Biochemist: The target is the photosystem II reaction center Psb28 protein: MSAAIQFTRGIDEPVVPDVRLTRSRDGQNGTATFYFDEPQALVGEVRQDITGMYLLDDEGELATREVKAKFINGQPAGLEAVYLMRSPEEWDRFMRFMQRYAEANGLGFTEA

The starting antibody Fv, its heavy (HC) and light (LC) chains each numbered sequentially, is: VH: EVQLLESGGGLVQPGGSLRLSCAASGFDFDDYRMSWVRQAPGKGLEWVSSIGANIALLYYADSVKGRFTISRDNSKNTLYLQMNSLRAEDTAVYYCARYPRFPGDPDGLKSVWGQGTTVTVSS VL: QAVLTQPASLSASPGASASLTCTLRSGINVGGHYIYWYQQKPGSPPQYLLRYLSDSSKQQGSGVPSRFSGSKDASANAGILLISGLQSEDEADYYCMIKYDNRKVFGGGTKLTVL

The predicted pose of the binder on its target:
């Protein structure tokens, strides 16, 4: 597979997230927020130690440690991860990952 | 009041095309993932397609992939389903449905579906 | 083989309980999936009732009475919707759903008759 997301290195997360982007007007800064409903890292039968979120493709790895569990009525509902981009080059690199990730999962990808 | 209202259904011949619309009101449409679910006459529910909020990952059932295109226009609070190469088995009521904004969303416990629009594919 | 199998119909008396099953195909373990349940009355769109992964990971839909609950039967590889204290208004079609292979897959539905 040419692109994958992991919460523990070496273990692909099969659940596809909702990804939301915010970009500054000058294009110098961006934020990608990932929402995973029922990810295997959280709801799977094998418990995982979540060490971060790793975005892997042929160009290498993008990573963040900003991963937190989300709750409803005190019960786990999913994961939220935040990936920061501090330049247009980081934005473009992230967008290439997203295109590859969508293709690897048989999904379309477009900006709304 | 939170509402979804589908339109654009009708009678079409096999091989034809239709575009369905789903108008949203009463909530911040661009925060929500959306889905189309259909129901053939006298049959059960079948998921058709889903679209993400603002970086739109697009999902399709195998039965419609390559023929249907899901899209949204957040400036118009509207979800679309472009249906091409229609077949008799696409005959159904088509519902749009709202998915929660994020994990832990209190609004994710609410059921938000439209009333449906009917598509009939017949010679 | 269908991913989810539900009995076509079920009957129960007012005040009794109904147990609706949703059996997953061999090769898909019920223990690793949230089982979603929807109610549909004639002429109306479906309504989300609840989802159930485990007693510690479950969510009731807004306004859904507590007499609706979820569980699982691991030996039968099935999700279960329990409706206690049946009322005439509970007569409806009931669908289960799982997220599988990044798709939403519905069962064929069960028509519950309260008589």
């Amino acid at each position: 597979m040419s692109a994958a997301i992991q919460f523990t290195r070496g273990i692909d997360e099969p659940v596809v997230p909702d990804v939301r982007l915010t970009r500054s007007r000058d294009g110098q800064n961006g934020t990608a927020t990932f929402y995973f409903d029922e990810p295997q890292a959280l709801v799977g039968e094998v418990r995982q130690d979540i060490t971060g979120m790793y975005l892997l493709d042929d160009e290498g790895e993008l990573a963040t440690r900003e991963v937190k569990a989300k709750f409803i009525n005190g019960q786990p509902a999913g994961l939220e991860a935040v990936y920061l981009m501090r330049s247009p080059e980081e934005w473009d690199r992230f967008m290439r990952f997203m295109q590859r990730y969508a293709e690897a999962n048989g999904l379309g990808f477009t900006e709304a | 009041e939170v509402q979804l209202l589908e339109s654009g259904g009708g009678l079409v011949q096999p091989g034809g095309s239709l575009r369905l619309s789903c108008a949203a009101s009463g909530f911040d449409f661009d925060d929500y993932r959306m889905s189309w679910v259909r129901q053939a006459p006298g049959k059960g529910l079948e998921w058709v397609s889903s679209i993400g909020a603002n970086i739109a990952l697009l999902y399709y059932a195998d039965s419609v992939k390559g023929r249907f295109t899901i899209s949204r226009d957040n400036s118009k609070n509207t979800l679309y389903l472009q249906m091409n190469s229609l077949r008799a088995e696409d005959t159904a009521v088509y519902y749009c449905a709202r998915y929660p904004r994020f994990p832990g969303d209190p609004d994710g416990l609410k059921s938000v579906w439209g009333q449906g629009t009917t598509v009939t594919v017949s010679s | 083989q269908a991913v989810l199998t539900q009995p076509a119909s079920l009957s129960a008396s007012p005040g009794a309980s109904a147990s609706l099953t949703c059996t997953l195909r061999s090769g898909i373990n019920v223990g690793g999936h949230y089982i979603y349940w929807y109610q549909q009355k004639p002429g109306s769109p479906p309504q989300y009732l609840l989802r159930y992964l485990s007693d510690s990971s479950k969510q009731q839909g807004s306004g859904v009475p507590s007499r609706f609950s979820g569980s699982k039967d691991a030996s039968a590889n099935a999700g279960i919707l329990l409706i206690s204290g049946l009322q005439s208004e509970d007569e409806a079609d009931y669908y289960c759903m799982i997220k599988y292979d990044n798709r939403k897959v519905f069962g064929g539905g069960t028509k519950l008759t309260v008589l």

Structural biologist: Every structure and binding effect we discuss is computed, not measured.

Biochemist: Round one is HC R33→N/A56→Y/P103→K. Leaving target residues unprefixed, the originals touch D18, T110 and a patch around Y35, respectively. I need a binder at least as good as the start. Does this qualify?

Structural biologist: Yes, it is predicted to match, so the start remains our baseline. HC N33 hydrogen-bonds to D18 and HC Y56 reaches E111 and A112, perhaps offset by HC K103 sitting near the like-charged R20.

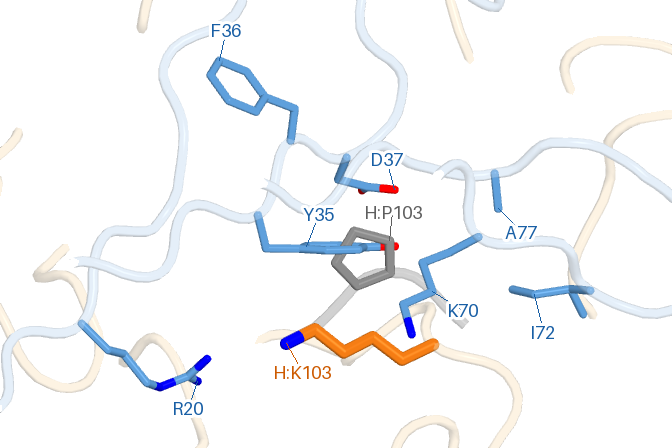
HC P103→K near R20 and Y35, with the old side chain gray, the new orange and target residues blue. Here and below, any dashes link polar atoms that lie close in one sampled model; some don't hold up in repeat predictions, and the text doesn't count them.

Biochemist: In HC G52→S/P100→R with LC S57→I, the glycine grazes D18, the proline has no steady contact, and the serine brushes Q75 and P76. Does this outperform the baseline?

Structural biologist: Yes, in the prediction, and it becomes the baseline. HC R100 forms a salt bridge with D37 and LC I57 rests against P76. Either could explain the gain.

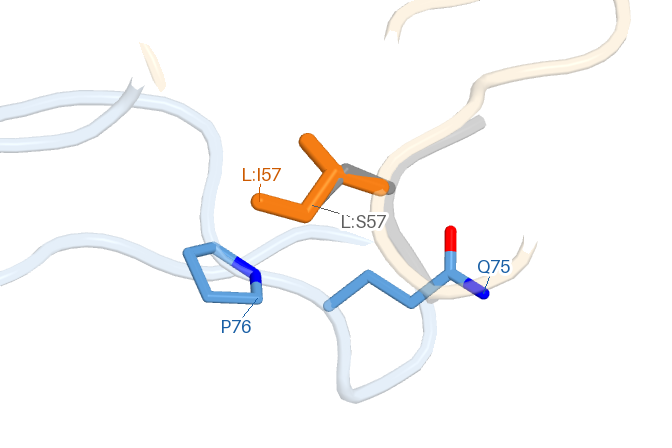
LC S57→I beside Q75 and P76.

Biochemist: HC I55 nestles among V19, L21, M98 and F109, while LC L53 touches V43. Does binding survive HC I55→L with LC L53→Y?

Structural biologist: Yes, predicted binding improves slightly, and both carry forward. HC L55 additionally reaches E111, and LC Y53 hydrogen-bonds to the V43 backbone, possibly refining the fit.

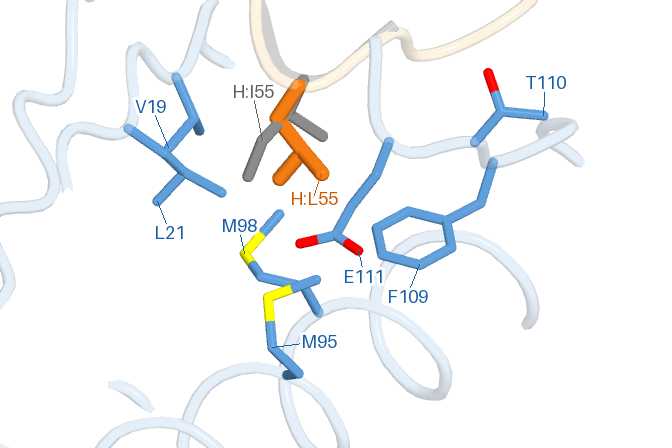
HC I55→L among V19, L21, M98 and F109.

Biochemist: Next is HC P103→R with LC Y34→F/K99→R. The proline touches Y35, K70, A77 and G78, the tyrosine touches E38, and the lysine pairs with D37 and E38. Does it at least equal the baseline?

Structural biologist: No, it is predicted to fall short. HC R103 pairs with E80 and LC R99 keeps both salt bridges, but packing on the proline's patch and I72 disappears, which may cost more.

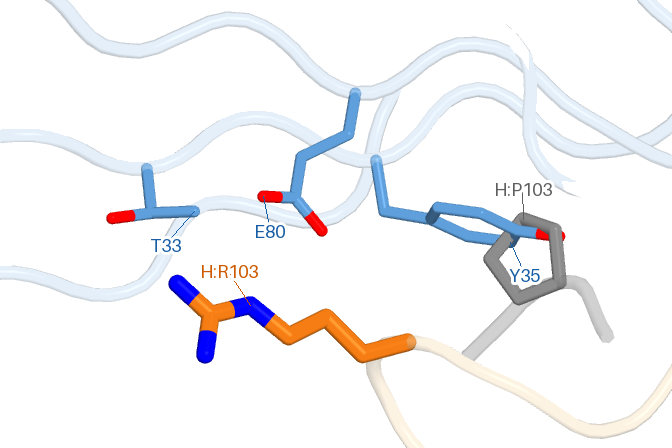
HC P103→R near Y35 and E80, with the old binder overlaid on the new pose.

Biochemist: HC N54 contacts R20, L21 and A112, HC L55 occupies the hydrophobic patch, and HC F102 touches Y35. Does HC N54→R/L55→V/F102→V beat the baseline?

Structural biologist: No, its computed binding is far worse. HC R54 loses the L21 hydrogen bond and approaches positive R20, while HC V55 no longer reaches M98. Repulsion and poorer packing probably combine.

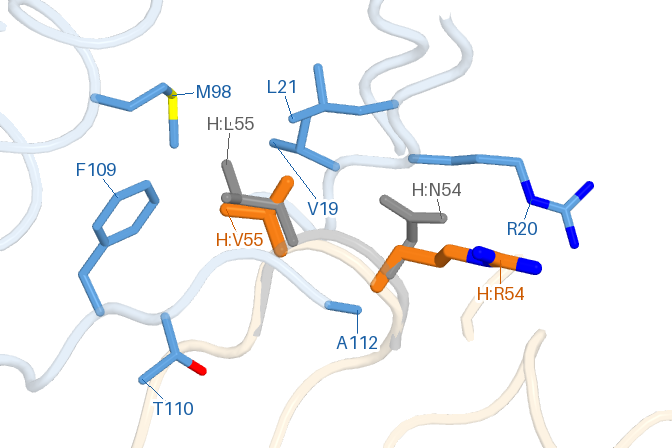
HC N54→R/L55→V near R20, L21 and M98.

Biochemist: HC R100 pairs with D37, HC G104 skims the I72 region, and LC Y34 touches E38. Does binding withstand HC R100→Y/G104→Y with LC Y34→R?

Structural biologist: Yes, it is modelled as intact, and the baseline stays. HC Y104 hydrogen-bonds to D37 and LC R34 pairs with E38, perhaps compensating for the lost salt bridge.

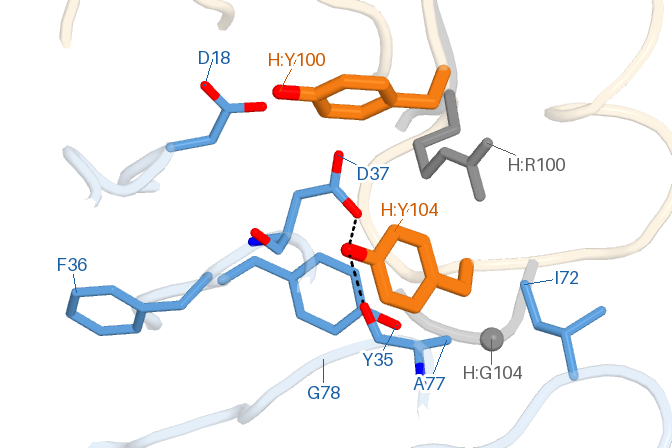
HC R100→Y/G104→Y around Y35, D37 and I72.

Biochemist: HC Y99→E with LC K99→R changes a hydrogen-bond partner of D37 and the lysine bridging D37 and E38. Is it at least as good?

Structural biologist: Yes, a predicted tie, so nothing carries forward. HC E99 has no stable contact, while LC R99 pairs with E38 and bonds to both acids' backbones, possibly balancing that.

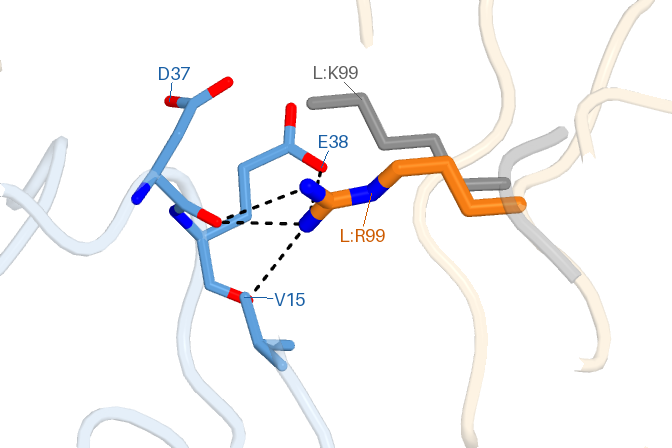
LC K99→R beside D37 and E38.

Biochemist: HC A53 currently makes no lasting contact. Does HC A53→L outperform the baseline?

Structural biologist: Yes, it is predicted to bind better and becomes the baseline. The leucine lies against D18, V19, R20 and Y35. This lone mutation earns the credit, probably by filling unused space.

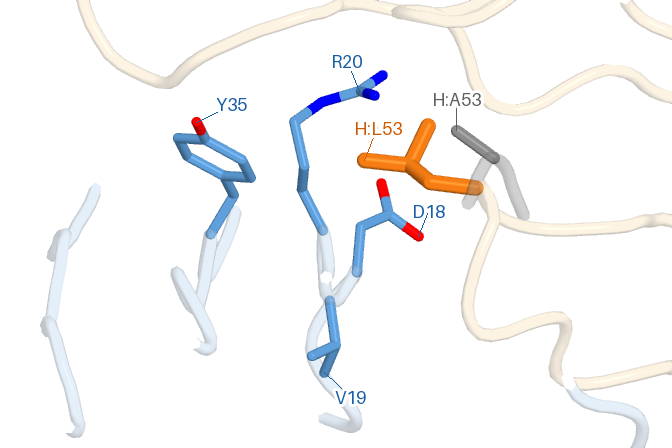
HC A53→L among D18, V19, R20 and Y35.

Biochemist: HC L53→A/L58→I removes that leucine and changes another that touches G108 and bonds to its backbone. Does binding survive intact?

Structural biologist: No, predicted binding weakens. HC I58 keeps the G108 contacts, but HC A53 merely grazes A112, so the reversal is the likelier cause.

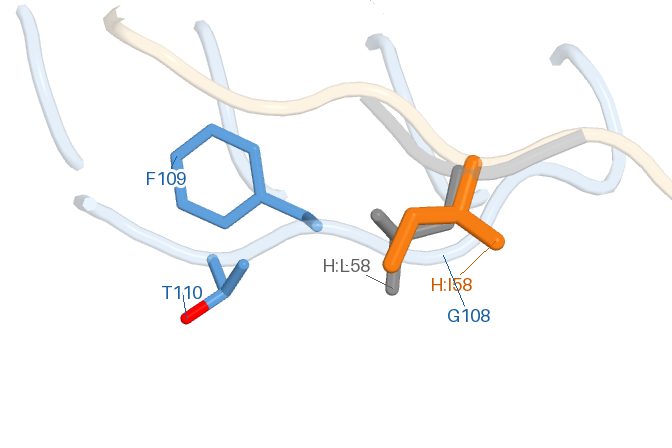
HC L58→I beside G108, F109 and T110.

Biochemist: HC A56 shares a backbone hydrogen bond with T110. Does HC A56→W clear the baseline's bar?

Structural biologist: No, it falls short in the prediction. The tryptophan keeps that bond and touches T110 and A112, while contacts shift elsewhere. They don't clearly explain the loss, especially as tyrosine was tolerated in round one's combination.

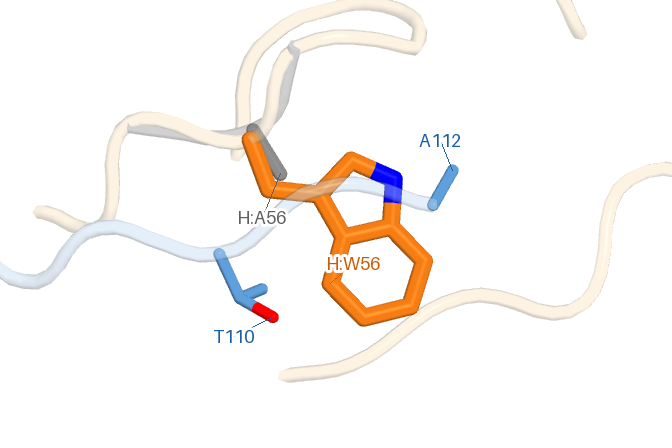
HC A56→W beside T110 and A112.

Biochemist: HC P103→R with LC Y34→F returns, without the lysine mutation. The proline touches Y35, K70 and G78, and the tyrosine E38. Does it outperform the baseline?

Structural biologist: No, they are predicted to perform alike, so the baseline holds. HC R103 now hydrogen-bonds to Y35 near R20, and LC F34 adds V43. Round four's loss may reflect its three-way combination or its different baseline.

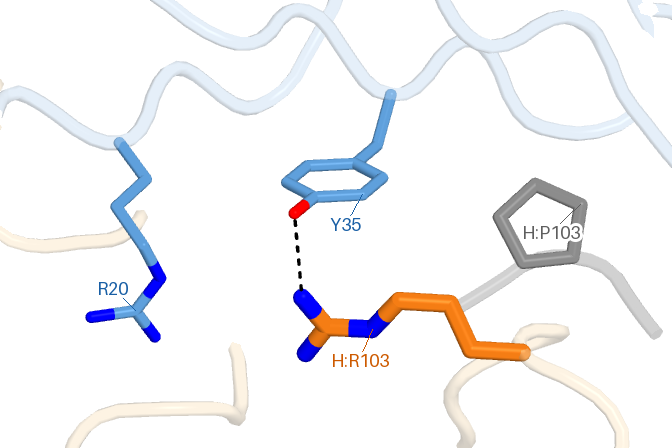
HC P103→R near R20 and Y35, with the old binder overlaid on the new pose.

Biochemist: HC L55 contacts V19, L21, F94, M98 and F109, and HC R100 pairs with D37. Does binding hold up under HC L55→F/R100→D?

Structural biologist: No, it is expected to weaken. HC F55 retains most of the packing, but HC D100 faces negative D37. Repulsion is plausible, though neither mutation is isolated.

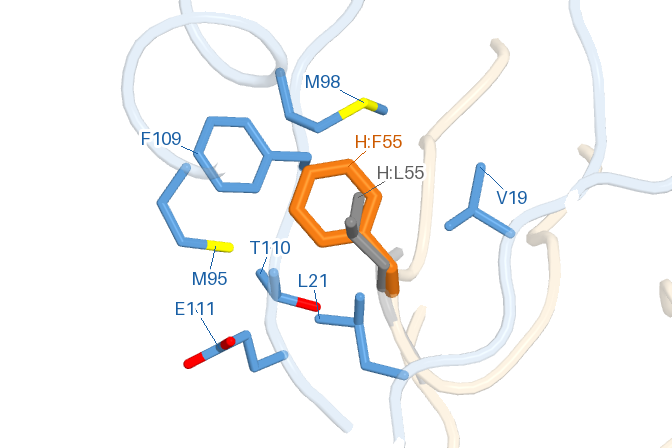
HC L55→F among V19, L21, M95 and F109.

Biochemist: HC L55→G/G104→L changes that same leucine and the glycine skimming I72 and A77. Does it measure up to the baseline?

Structural biologist: No, computed binding drops. HC L104 touches A77, but HC G55 loses the hydrophobic patch and the V19 backbone bond, probably a poor trade.

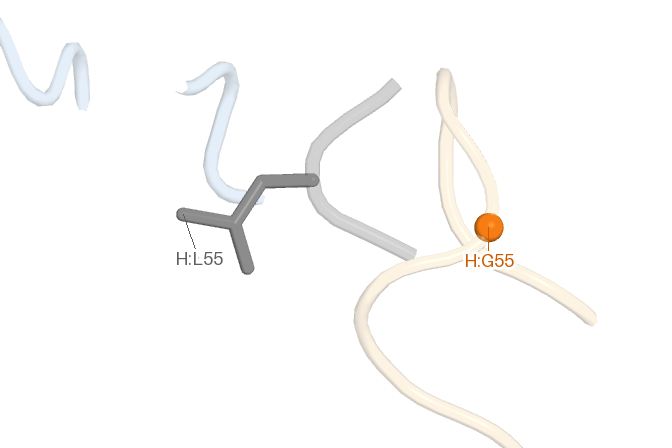
HC L55→G, with the old binder overlaid on the new pose and no target residue near enough to draw.

Biochemist: HC L58 sits against G108, and LC Y34 against E38. Does HC L58→Q with LC Y34→R bind better?

Structural biologist: No, the predictions are alike, and the baseline stands. HC Q58 adds hydrogen bonds to F109's backbone and T110. LC R34 pairs with E38, but LC Y36 lets go of it, perhaps cancelling the gains.

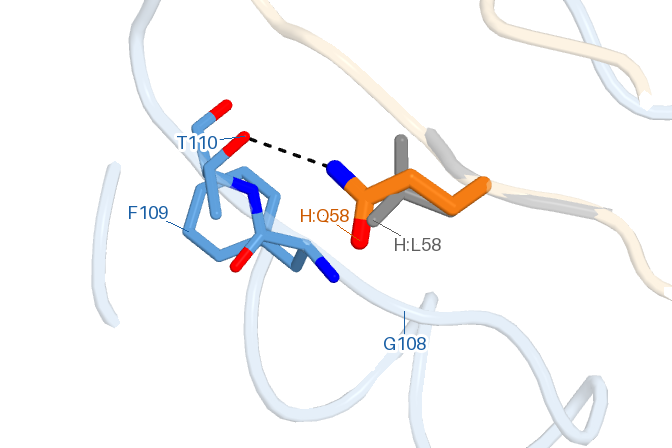
HC L58→Q beside G108, F109 and T110.

Biochemist: LC S56 brushes Q75 and P76, while LC K99 bridges D37 and E38. Does binding survive LC S56→N/K99→H?

Structural biologist: Yes, intact as modelled, leaving the baseline unchanged. LC N56 stays peripheral, and LC H99 hydrogen-bonds to E38, which may suffice while other basic residues remain nearby.

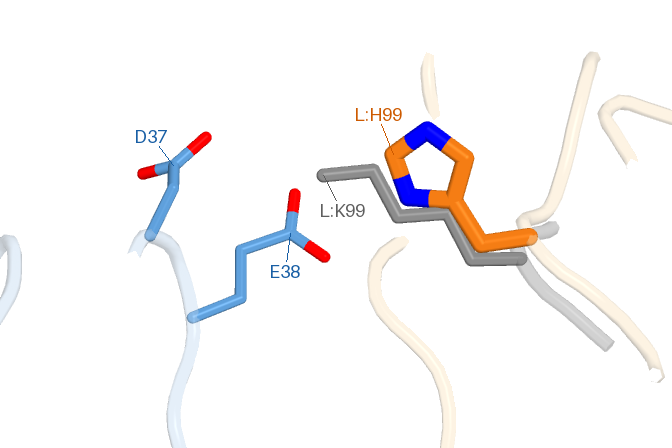
LC K99→H beside D37 and E38.

Biochemist: HC R33→Y with LC K99→A replaces the arginine paired with D18 and that same lysine. Does it clear the bar?

Structural biologist: No, it is predicted to fall far short. HC Y33 touches D18 without a salt bridge, LC A99 loses contact, and HC R100 also releases D37. Losing several charge pairs together is the likely cause.

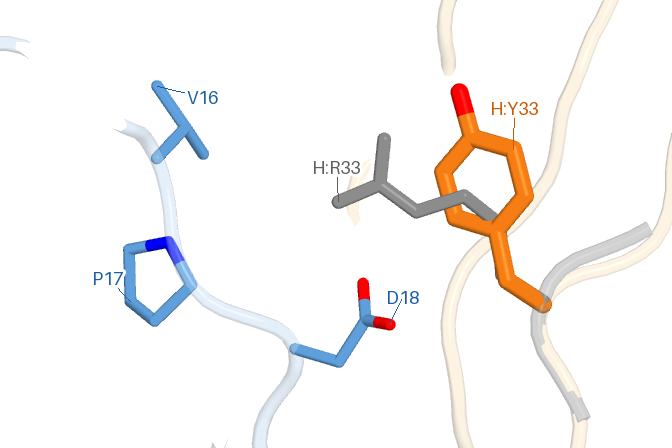
HC R33→Y near V16, P17 and D18.

Biochemist: Which design is best overall?

Structural biologist: The one carrying HC G52→S/A53→L/I55→L/P100→R and LC L53→Y/S57→I, predicted to bind far better than the start, with a confidently modelled interface: VH: EVQLLESGGGLVQPGGSLRLSCAASGFDFDDYRMSWVRQAPGKGLEWVSSISLNLALLYYADSVKGRFTISRDNSKNTLYLQMNSLRAEDTAVYYCARYRRFPGDPDGLKSVWGQGTTVTVSS VL: QAVLTQPASLSASPGASASLTCTLRSGINVGGHYIYWYQQKPGSPPQYLLRYYSDSIKQQGSGVPSRFSGSKDASANAGILLISGLQSEDEADYYCMIKYDNRKVFGGGTKLTVL

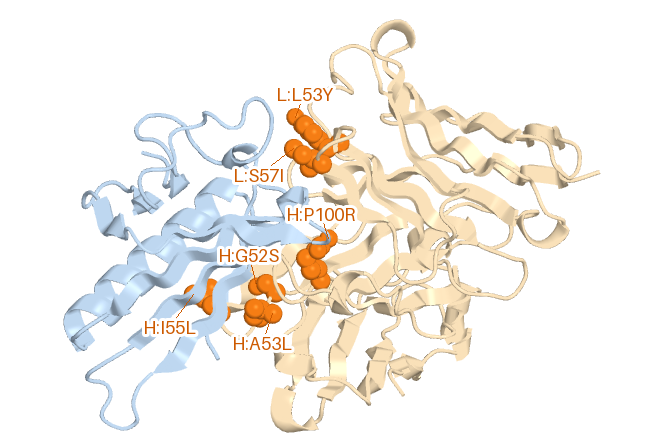
The final complex, target pale blue and binder pale orange, with mutated side chains as orange spheres.

Biochemist: What does this target want from a binder?

Structural biologist: The predictions favor leucine at HC 53 against D18 through R20 and Y35, and a substantial hydrophobic side chain at HC 55 against V19, L21, M98 and F109, amid backbone bonds from HC 54, 55, 56 and 58. They also favor basic or hydrogen-bonding partners for D18, D37 and E38, as HC R33, HC R100 and LC K99 provide.

They disfavor tryptophan at HC 56 and, judging from combined mutations, shrinking HC 55, arginine at HC 54, an acid at HC 100, and removing several salt bridges at once. Extra contacts alone don't ensure better predicted binding.